How does a protein grip a surface where greasy side chains lie among amides and charges? It has to cover the nonpolar parts while giving each polar group it buries a partner. That was the problem posed by a site spanning helices and strands of an antibiotic biosynthesis monooxygenase from Micromonosporaceae, and the binder was a nanobody. Every structure and binding effect described here was predicted by computation, not measured.

The target sequence was: MAFIQIIEYQTDQPDAVQALADQMRSESEASGTAPRFTTLVRGKDRDKANSYVTIVEFPTYADAEASNDDPQVQAFAAAMQNLATAPPRFLNLDVIDRYPA

The starting nanobody, numbered sequentially rather than by an antibody scheme, was: QVQLVESGGGLVQAGGSLRLSCAASGLTVSRYTIGWFRQAPGKEREFVAAINSRGWTNYADSVKGRFTISRDNSKNTQYLQMNSLKPEDTAVYYCAADRDPNLLESDEYRYWGQGTQVTVSS

Computed backbone of the complex, before any changes:
């Protein structure tokens, strides 16, 4: 069963967050290491200042759990700790329907 | 069964350091939110620090800069490093665990340890 995590966070340094995301992607490509997630989307909330959402999908919940043990994921979380203005909010979803299939 | 066992408490002089351990069985610490709480005699239990499965941390204002929460996945153990200890840090310290990554500021944890005494003398 596919699994989605939604991460709601706030930052006044969005360019630094983008640079951090770009660095992680670059390092993954250089090493040839495939990410555990199948999709990752980052959005800016149109209605709330300084508010952003990451939506990440994994093939299974177990893949999401394993990603928490990856050193690069832990490093990203640590760096984000310095850029977010408050603790993020998490939604953990089992995918029950998808369109298009 | 889930069990959390605190250790590392003791008597220490003001300005000293202690490292508390929370050894877990029946769960993997890296996949849980781990919180530390303390209760002094005659006082309500209060939040100290937490780390969630994504590595996000939170600290009570009274301990920021002095306490550090961490984990050792190879030993399935969470640690609370307590530096620059003060007499007001004297309390029984509890670790707690829950699957919910949003409990960084809440005491709604499902699993609790038995506590370890920390006494800071002046």

At the outset, the nanobody's CDR1 faced the target's acidic Glu65 and Asp69, while CDR2 and CDR3 converged on the target's Phe90. Each substitution was made in the nanobody and judged against the current lead, the best design up to that point.

The first design changed arginine 54 to lysine in CDR2, and predicted affinity held about level. Like arginine, lysine hydrogen-bonded to the target's Gln5 and Asn68 and rested against Phe90, adding some packing on Asn68. Either long cation seemed to serve, and the starting design remained the lead.

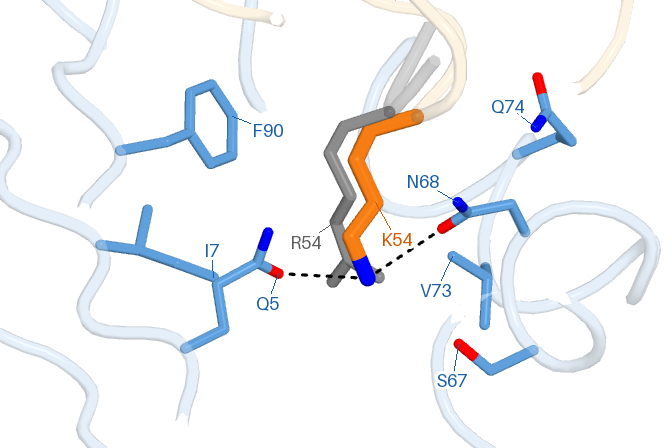
Arginine 54 to lysine near Gln5, Asn68 and Phe90, with the old side chain gray, the new one orange and target residues blue. Each close-up shows one of several predicted models, with close polar atoms joined by dashes; the text goes by what most predictions agree on, which may be fewer bonds.

With asparagine 102 to glutamine, in CDR3, the design ranked far worse. Asparagine had packed against the target's Phe90 and hydrogen-bonded to its backbone, whereas the variant could not be placed with confidence. A backbone partner has little freedom to move, so one extra methylene may have spoiled the fit.

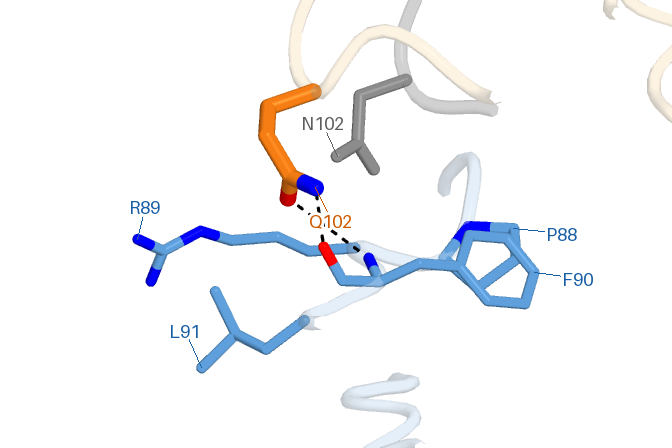
Asparagine 102 to glutamine beside target Arg89 and Phe90.

Serine 53 to arginine, in CDR2, sharply decreased predicted affinity. The serine had only grazed the target's Asn68, yet no reliable complex emerged once it was replaced. Perhaps there was no room for so large a side chain.

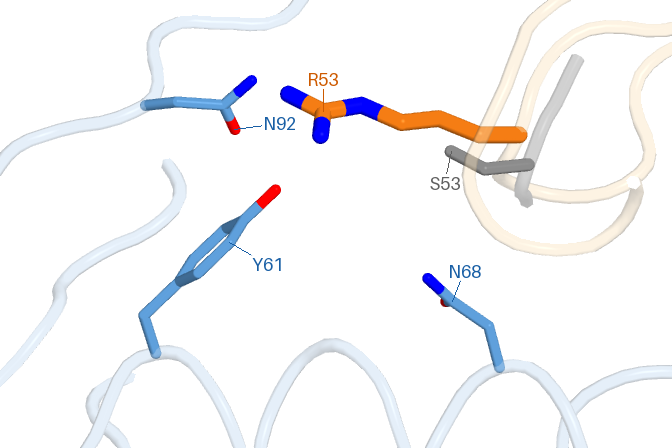
Serine 53 to arginine, overlaid on the earlier pose, with target Tyr61, Asn68 and Asn92.

Changing serine 30 to aspartate in CDR1 ranked much worse. The hydroxyl had hydrogen-bonded to the target's Asp69, and the variant's binding mode was uncertain. Two facing carboxylates would be expected to repel.

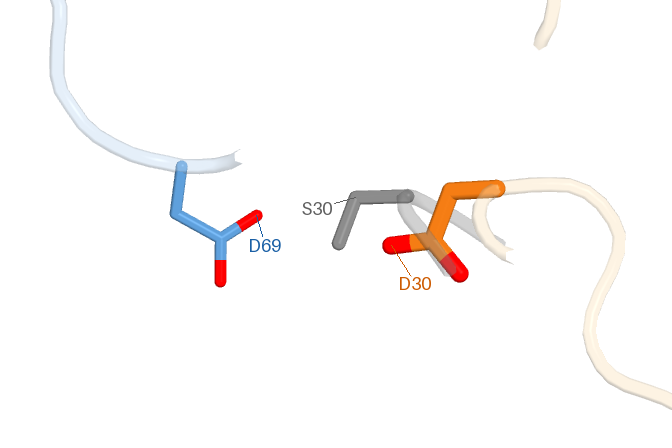
Serine 30 to aspartate opposite target Asp69.

Glutamate 105 to aspartate, in CDR3, left the ranking essentially unchanged and was not kept. Glutamate had merely brushed the target's Pro87, and the shorter acid made no lasting contact, so there was apparently little to lose.

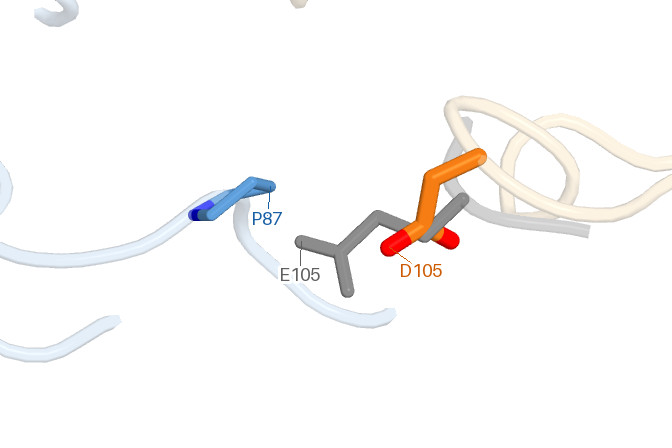
Glutamate 105 to aspartate near target Pro87.

When CDR2 was changed from tryptophan 56 to valine, predicted affinity decreased steeply. The indole had lain against the target's Met80, Gln81, Ala84, Pro88 and Phe90, and without it the model found no dependable arrangement. Valine was probably too small to cover that largely nonpolar patch.

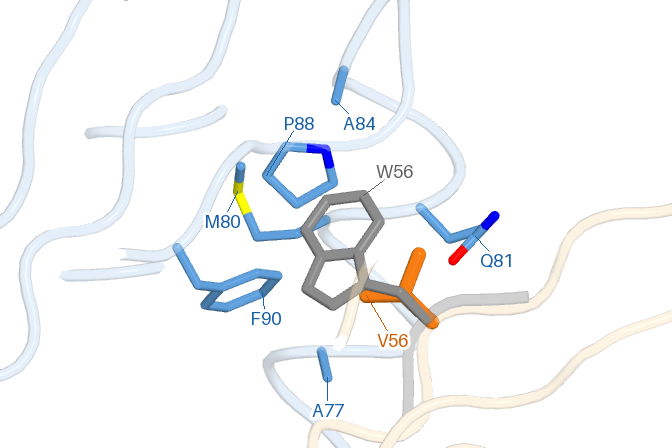
Tryptophan 56 to valine, overlaid on the earlier pose, with target Met80, Pro88 and Phe90.

Asparagine 102 to glutamate ranked far below the starting design. The bond to the backbone of the target's Phe90 gave way to an uncertain complex, as it had with glutamine, again suggesting that the side chain was too long.

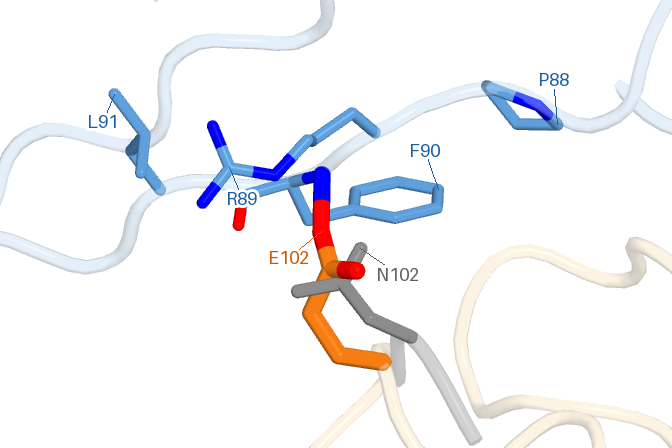
Asparagine 102 to glutamate beside target Arg89 and Phe90.

Asparagine 102 to isoleucine brought a large decrease in predicted affinity, and again no trustworthy structure. This branched hydrocarbon could not hydrogen-bond to the target's backbone as the amide had, so a greasy side chain alone seemed insufficient.

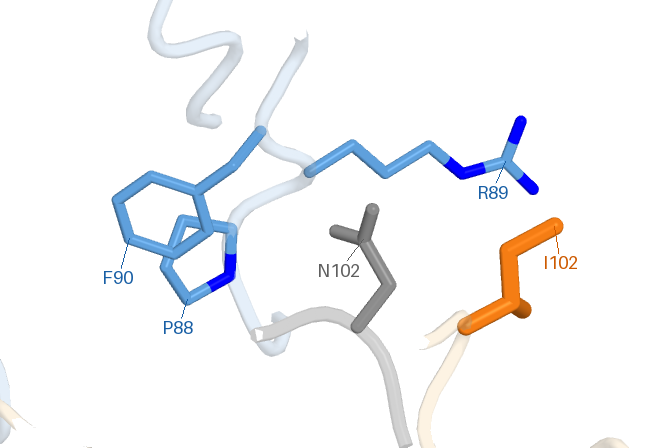
Asparagine 102 to isoleucine with target Pro88, Arg89 and Phe90.

The next design combined proline 101 to aspartate with aspartate 107 to glycine, both in CDR3, and predicted affinity increased greatly. Proline had simply packed on the target's Phe90; aspartate kept that contact and added a hydrogen bond to Asn92. Position 107 made no persistent contact in either form. Elsewhere, the nanobody's Arg54 and Trp56 reached the target's Ile7, while some contacts lapsed, including the bond from its Ser30 to Asp69. The bond to Asn92 was a plausible contributor, but glycine could also have altered the loop, so the credit belonged to the pair. This became the current lead.

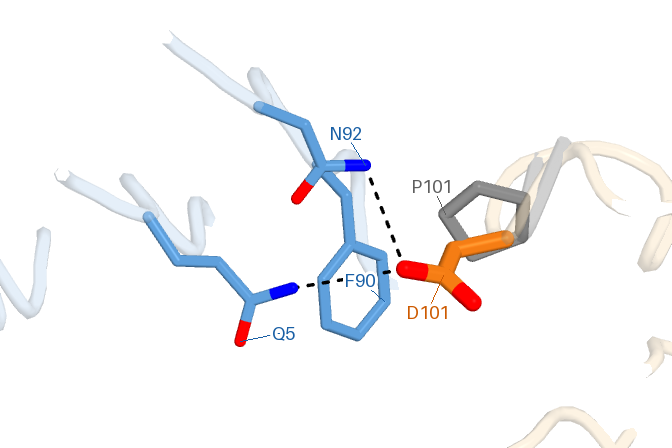
Proline 101 to aspartate with target Gln5, Phe90 and Asn92.

Tyrosine 59 to phenylalanine, in CDR2, ranked better and was carried forward. Both rings packed against the target's Gln81, and the nanobody's Arg54 slipped away from Ile7. The contacts did not explain the gain.

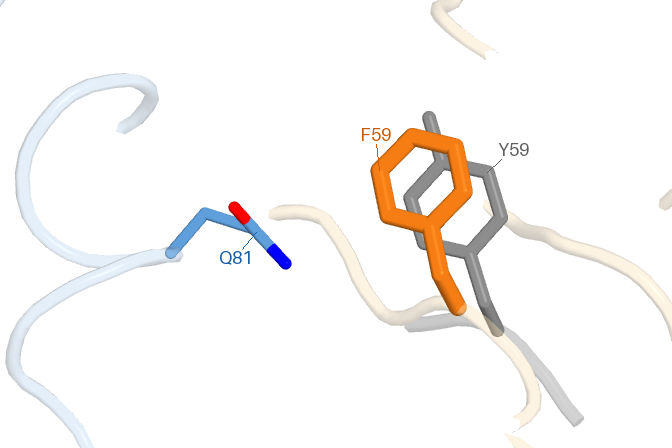
Tyrosine 59 to phenylalanine against target Gln81.

Asparagine 102 to aspartate made no appreciable difference to predicted affinity, and the lead stayed as it was. Aspartate preserved the packing and backbone bond at the target's Phe90 and added a salt bridge to Arg89, whose benefit may have been offset by the cost of desolvating a charge. Although tested in a newer lead, it fitted the idea that this position needed a short, polar side chain.

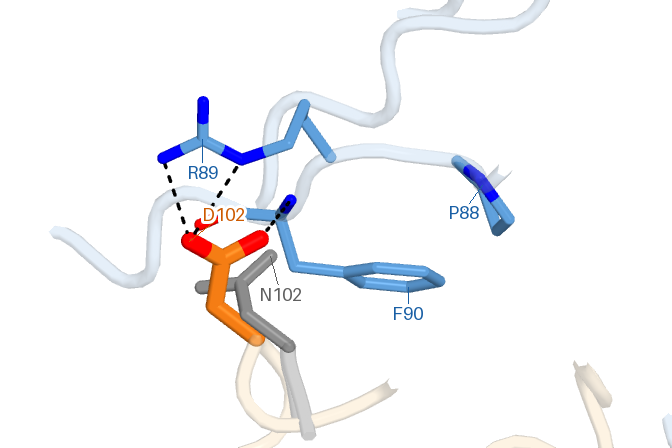
Asparagine 102 to aspartate with target Arg89 and Phe90.

With aspartate 101 to serine, the design ranked far worse. Serine still touched the target's Phe90 but lost the hydrogen bond to Asn92, and the nanobody's Arg54 lost a backbone bond with Gln74. The carboxylate's reach or charge therefore appeared to matter.

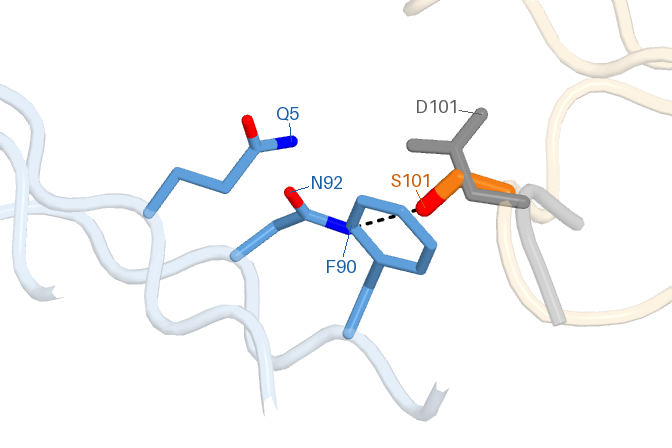
Aspartate 101 to serine with target Gln5, Phe90 and Asn92.

Pairing glycine 55 to arginine with threonine 57 to asparagine decreased predicted affinity. Both CDR2 positions had made only glancing contacts. Now both hydrogen-bonded with the target's Gln81, and the arginine packed on Gln74. However, the nanobody's Ser53 and Arg54 lost their backbone bonds with Gln74, and its Trp56 left Ile7. The loop seemed to have traded valuable contacts for lesser ones, though neither substitution could be blamed alone.

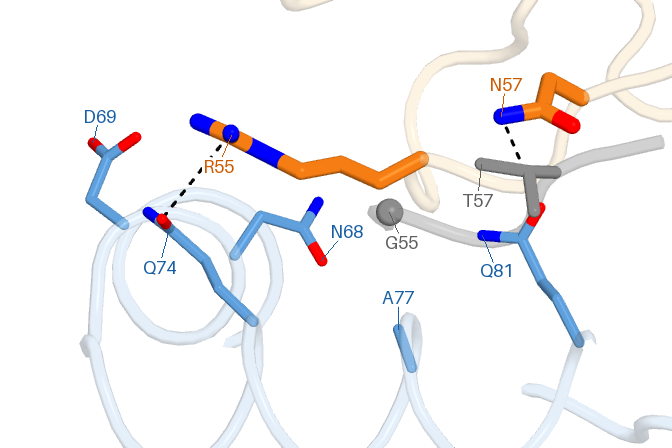
Glycine 55 to arginine and threonine 57 to asparagine near target Gln74, Ala77 and Gln81.

Phenylalanine 59 to methionine, together with asparagine 102 to arginine, ranked far behind the current lead. Methionine did not maintain the ring's contact with the target's Gln81, and arginine packed on Phe90 without the backbone bond. Either loss could have been responsible.

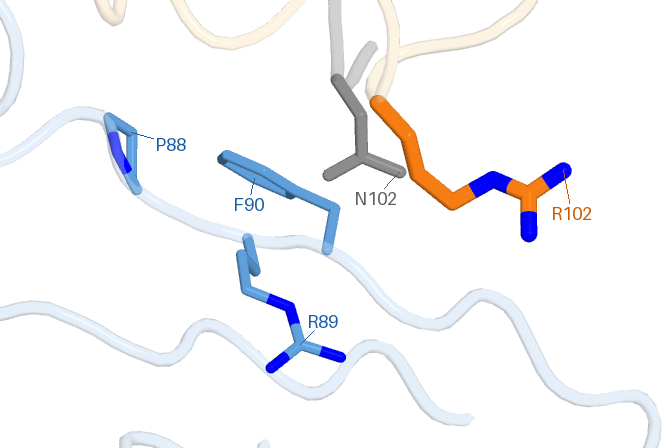
Asparagine 102 to arginine beside target Arg89 and Phe90.

Glycine 55 to aspartate, on its own, decreased predicted affinity markedly. Glycine had sat lightly against the target's Gln74, Ala77 and Ala78. Aspartate gained a backbone bond with Gln81, but the neighboring nanobody residues lost the same Gln74 and Ile7 contacts as in the design with Arg55. Opposite charges accompanying the same shift suggested that the loop needed glycine's smallness or flexibility.

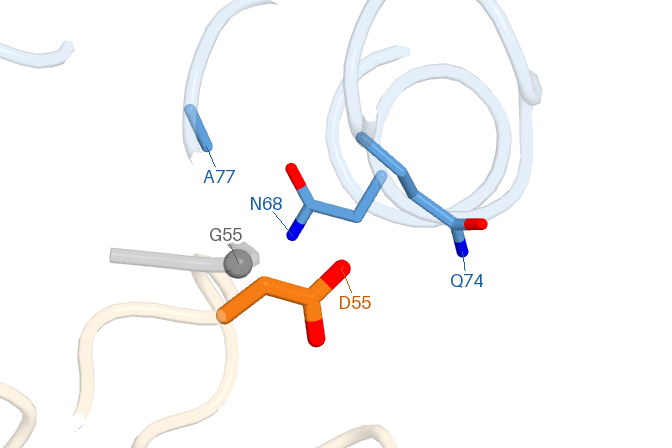
Glycine 55 to aspartate near target Asn68, Gln74 and Ala77.

Arginine 54 to lysine was then tried in the current lead, and predicted affinity increased. Lysine kept arginine's bonds with the target's Gln5, Asn68 and Gln74 and added packing on Ile7 and Val73. The nanobody's Ser53 also gained a hydrogen bond to Asn68, and its Asp101 one to Gln5. The slimmer cation may have suited the interface as the intervening substitutions had reshaped it, so a swap that had once been neutral now gave the new lead.

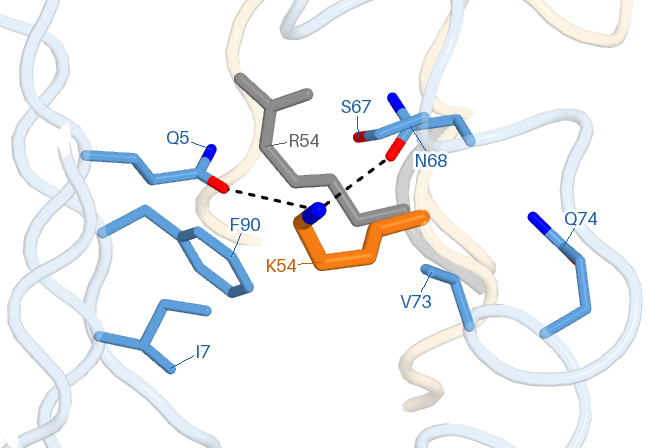
Arginine 54 to lysine among target Gln5, Ile7, Asn68, Val73 and Phe90.

Threonine 57 to isoleucine with arginine 99 to tyrosine ranked much worse. Position 57 still only skimmed the target's Gln81. In CDR3, arginine had hydrogen-bonded to the target's Tyr61 and formed a salt bridge with Glu65, whereas tyrosine held no stable contact. The nanobody's Arg31 picked up Glu65, but its Ser53 and Lys54 lost hydrogen bonds. Removing the charge was the likelier cause, though it was not tested separately.

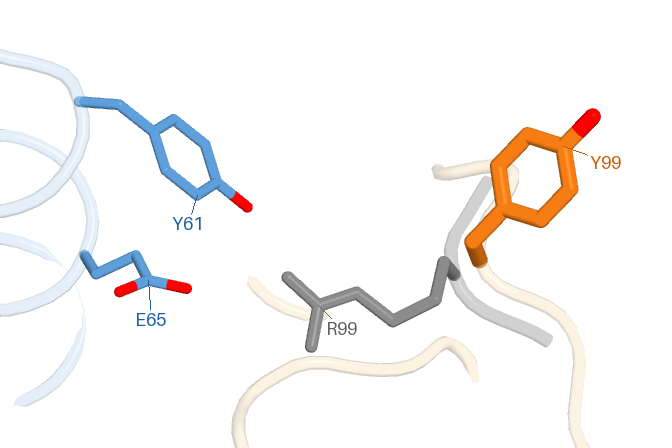
Arginine 99 to tyrosine with target Tyr61 and Glu65.

The best design overall thus carried arginine 54 to lysine, tyrosine 59 to phenylalanine, proline 101 to aspartate and aspartate 107 to glycine. It ranked far better than the start, with a confidently modelled interface.

Its sequence was: QVQLVESGGGLVQAGGSLRLSCAASGLTVSRYTIGWFRQAPGKEREFVAAINSKGWTNFADSVKGRFTISRDNSKNTQYLQMNSLKPEDTAVYYCAADRDDNLLESGEYRYWGQGTQVTVSS

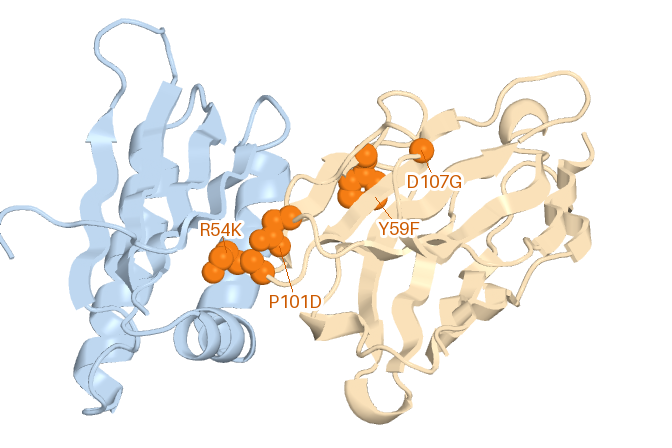
The final complex, with the target pale blue, the nanobody pale orange and side chains differing from the start as orange spheres.

What, then, did this target want? The predictions favored a large aromatic at nanobody position 56, where tryptophan covered the target's Ile7, Tyr9, Phe76, Ala77, Met80, Pro88 and Phe90. Beside it they favored lysine at 54, reaching Gln5 and Asn68, flanked by serine at 53 and glycine at 55, with phenylalanine at 59 against Gln81. Along the target's strands they preferred aspartate at 101, for Gln5 and Asn92, and asparagine or aspartate at 102, for the Phe90 backbone. Arginines at 31 and 99 complemented the acidic Asp69 and Glu65. The choices to avoid, on these predictions, were an acid at 30, bulk at 53, a charged replacement for Gly55, a smaller residue at 56, serine at 101, and anything long or purely greasy at 102.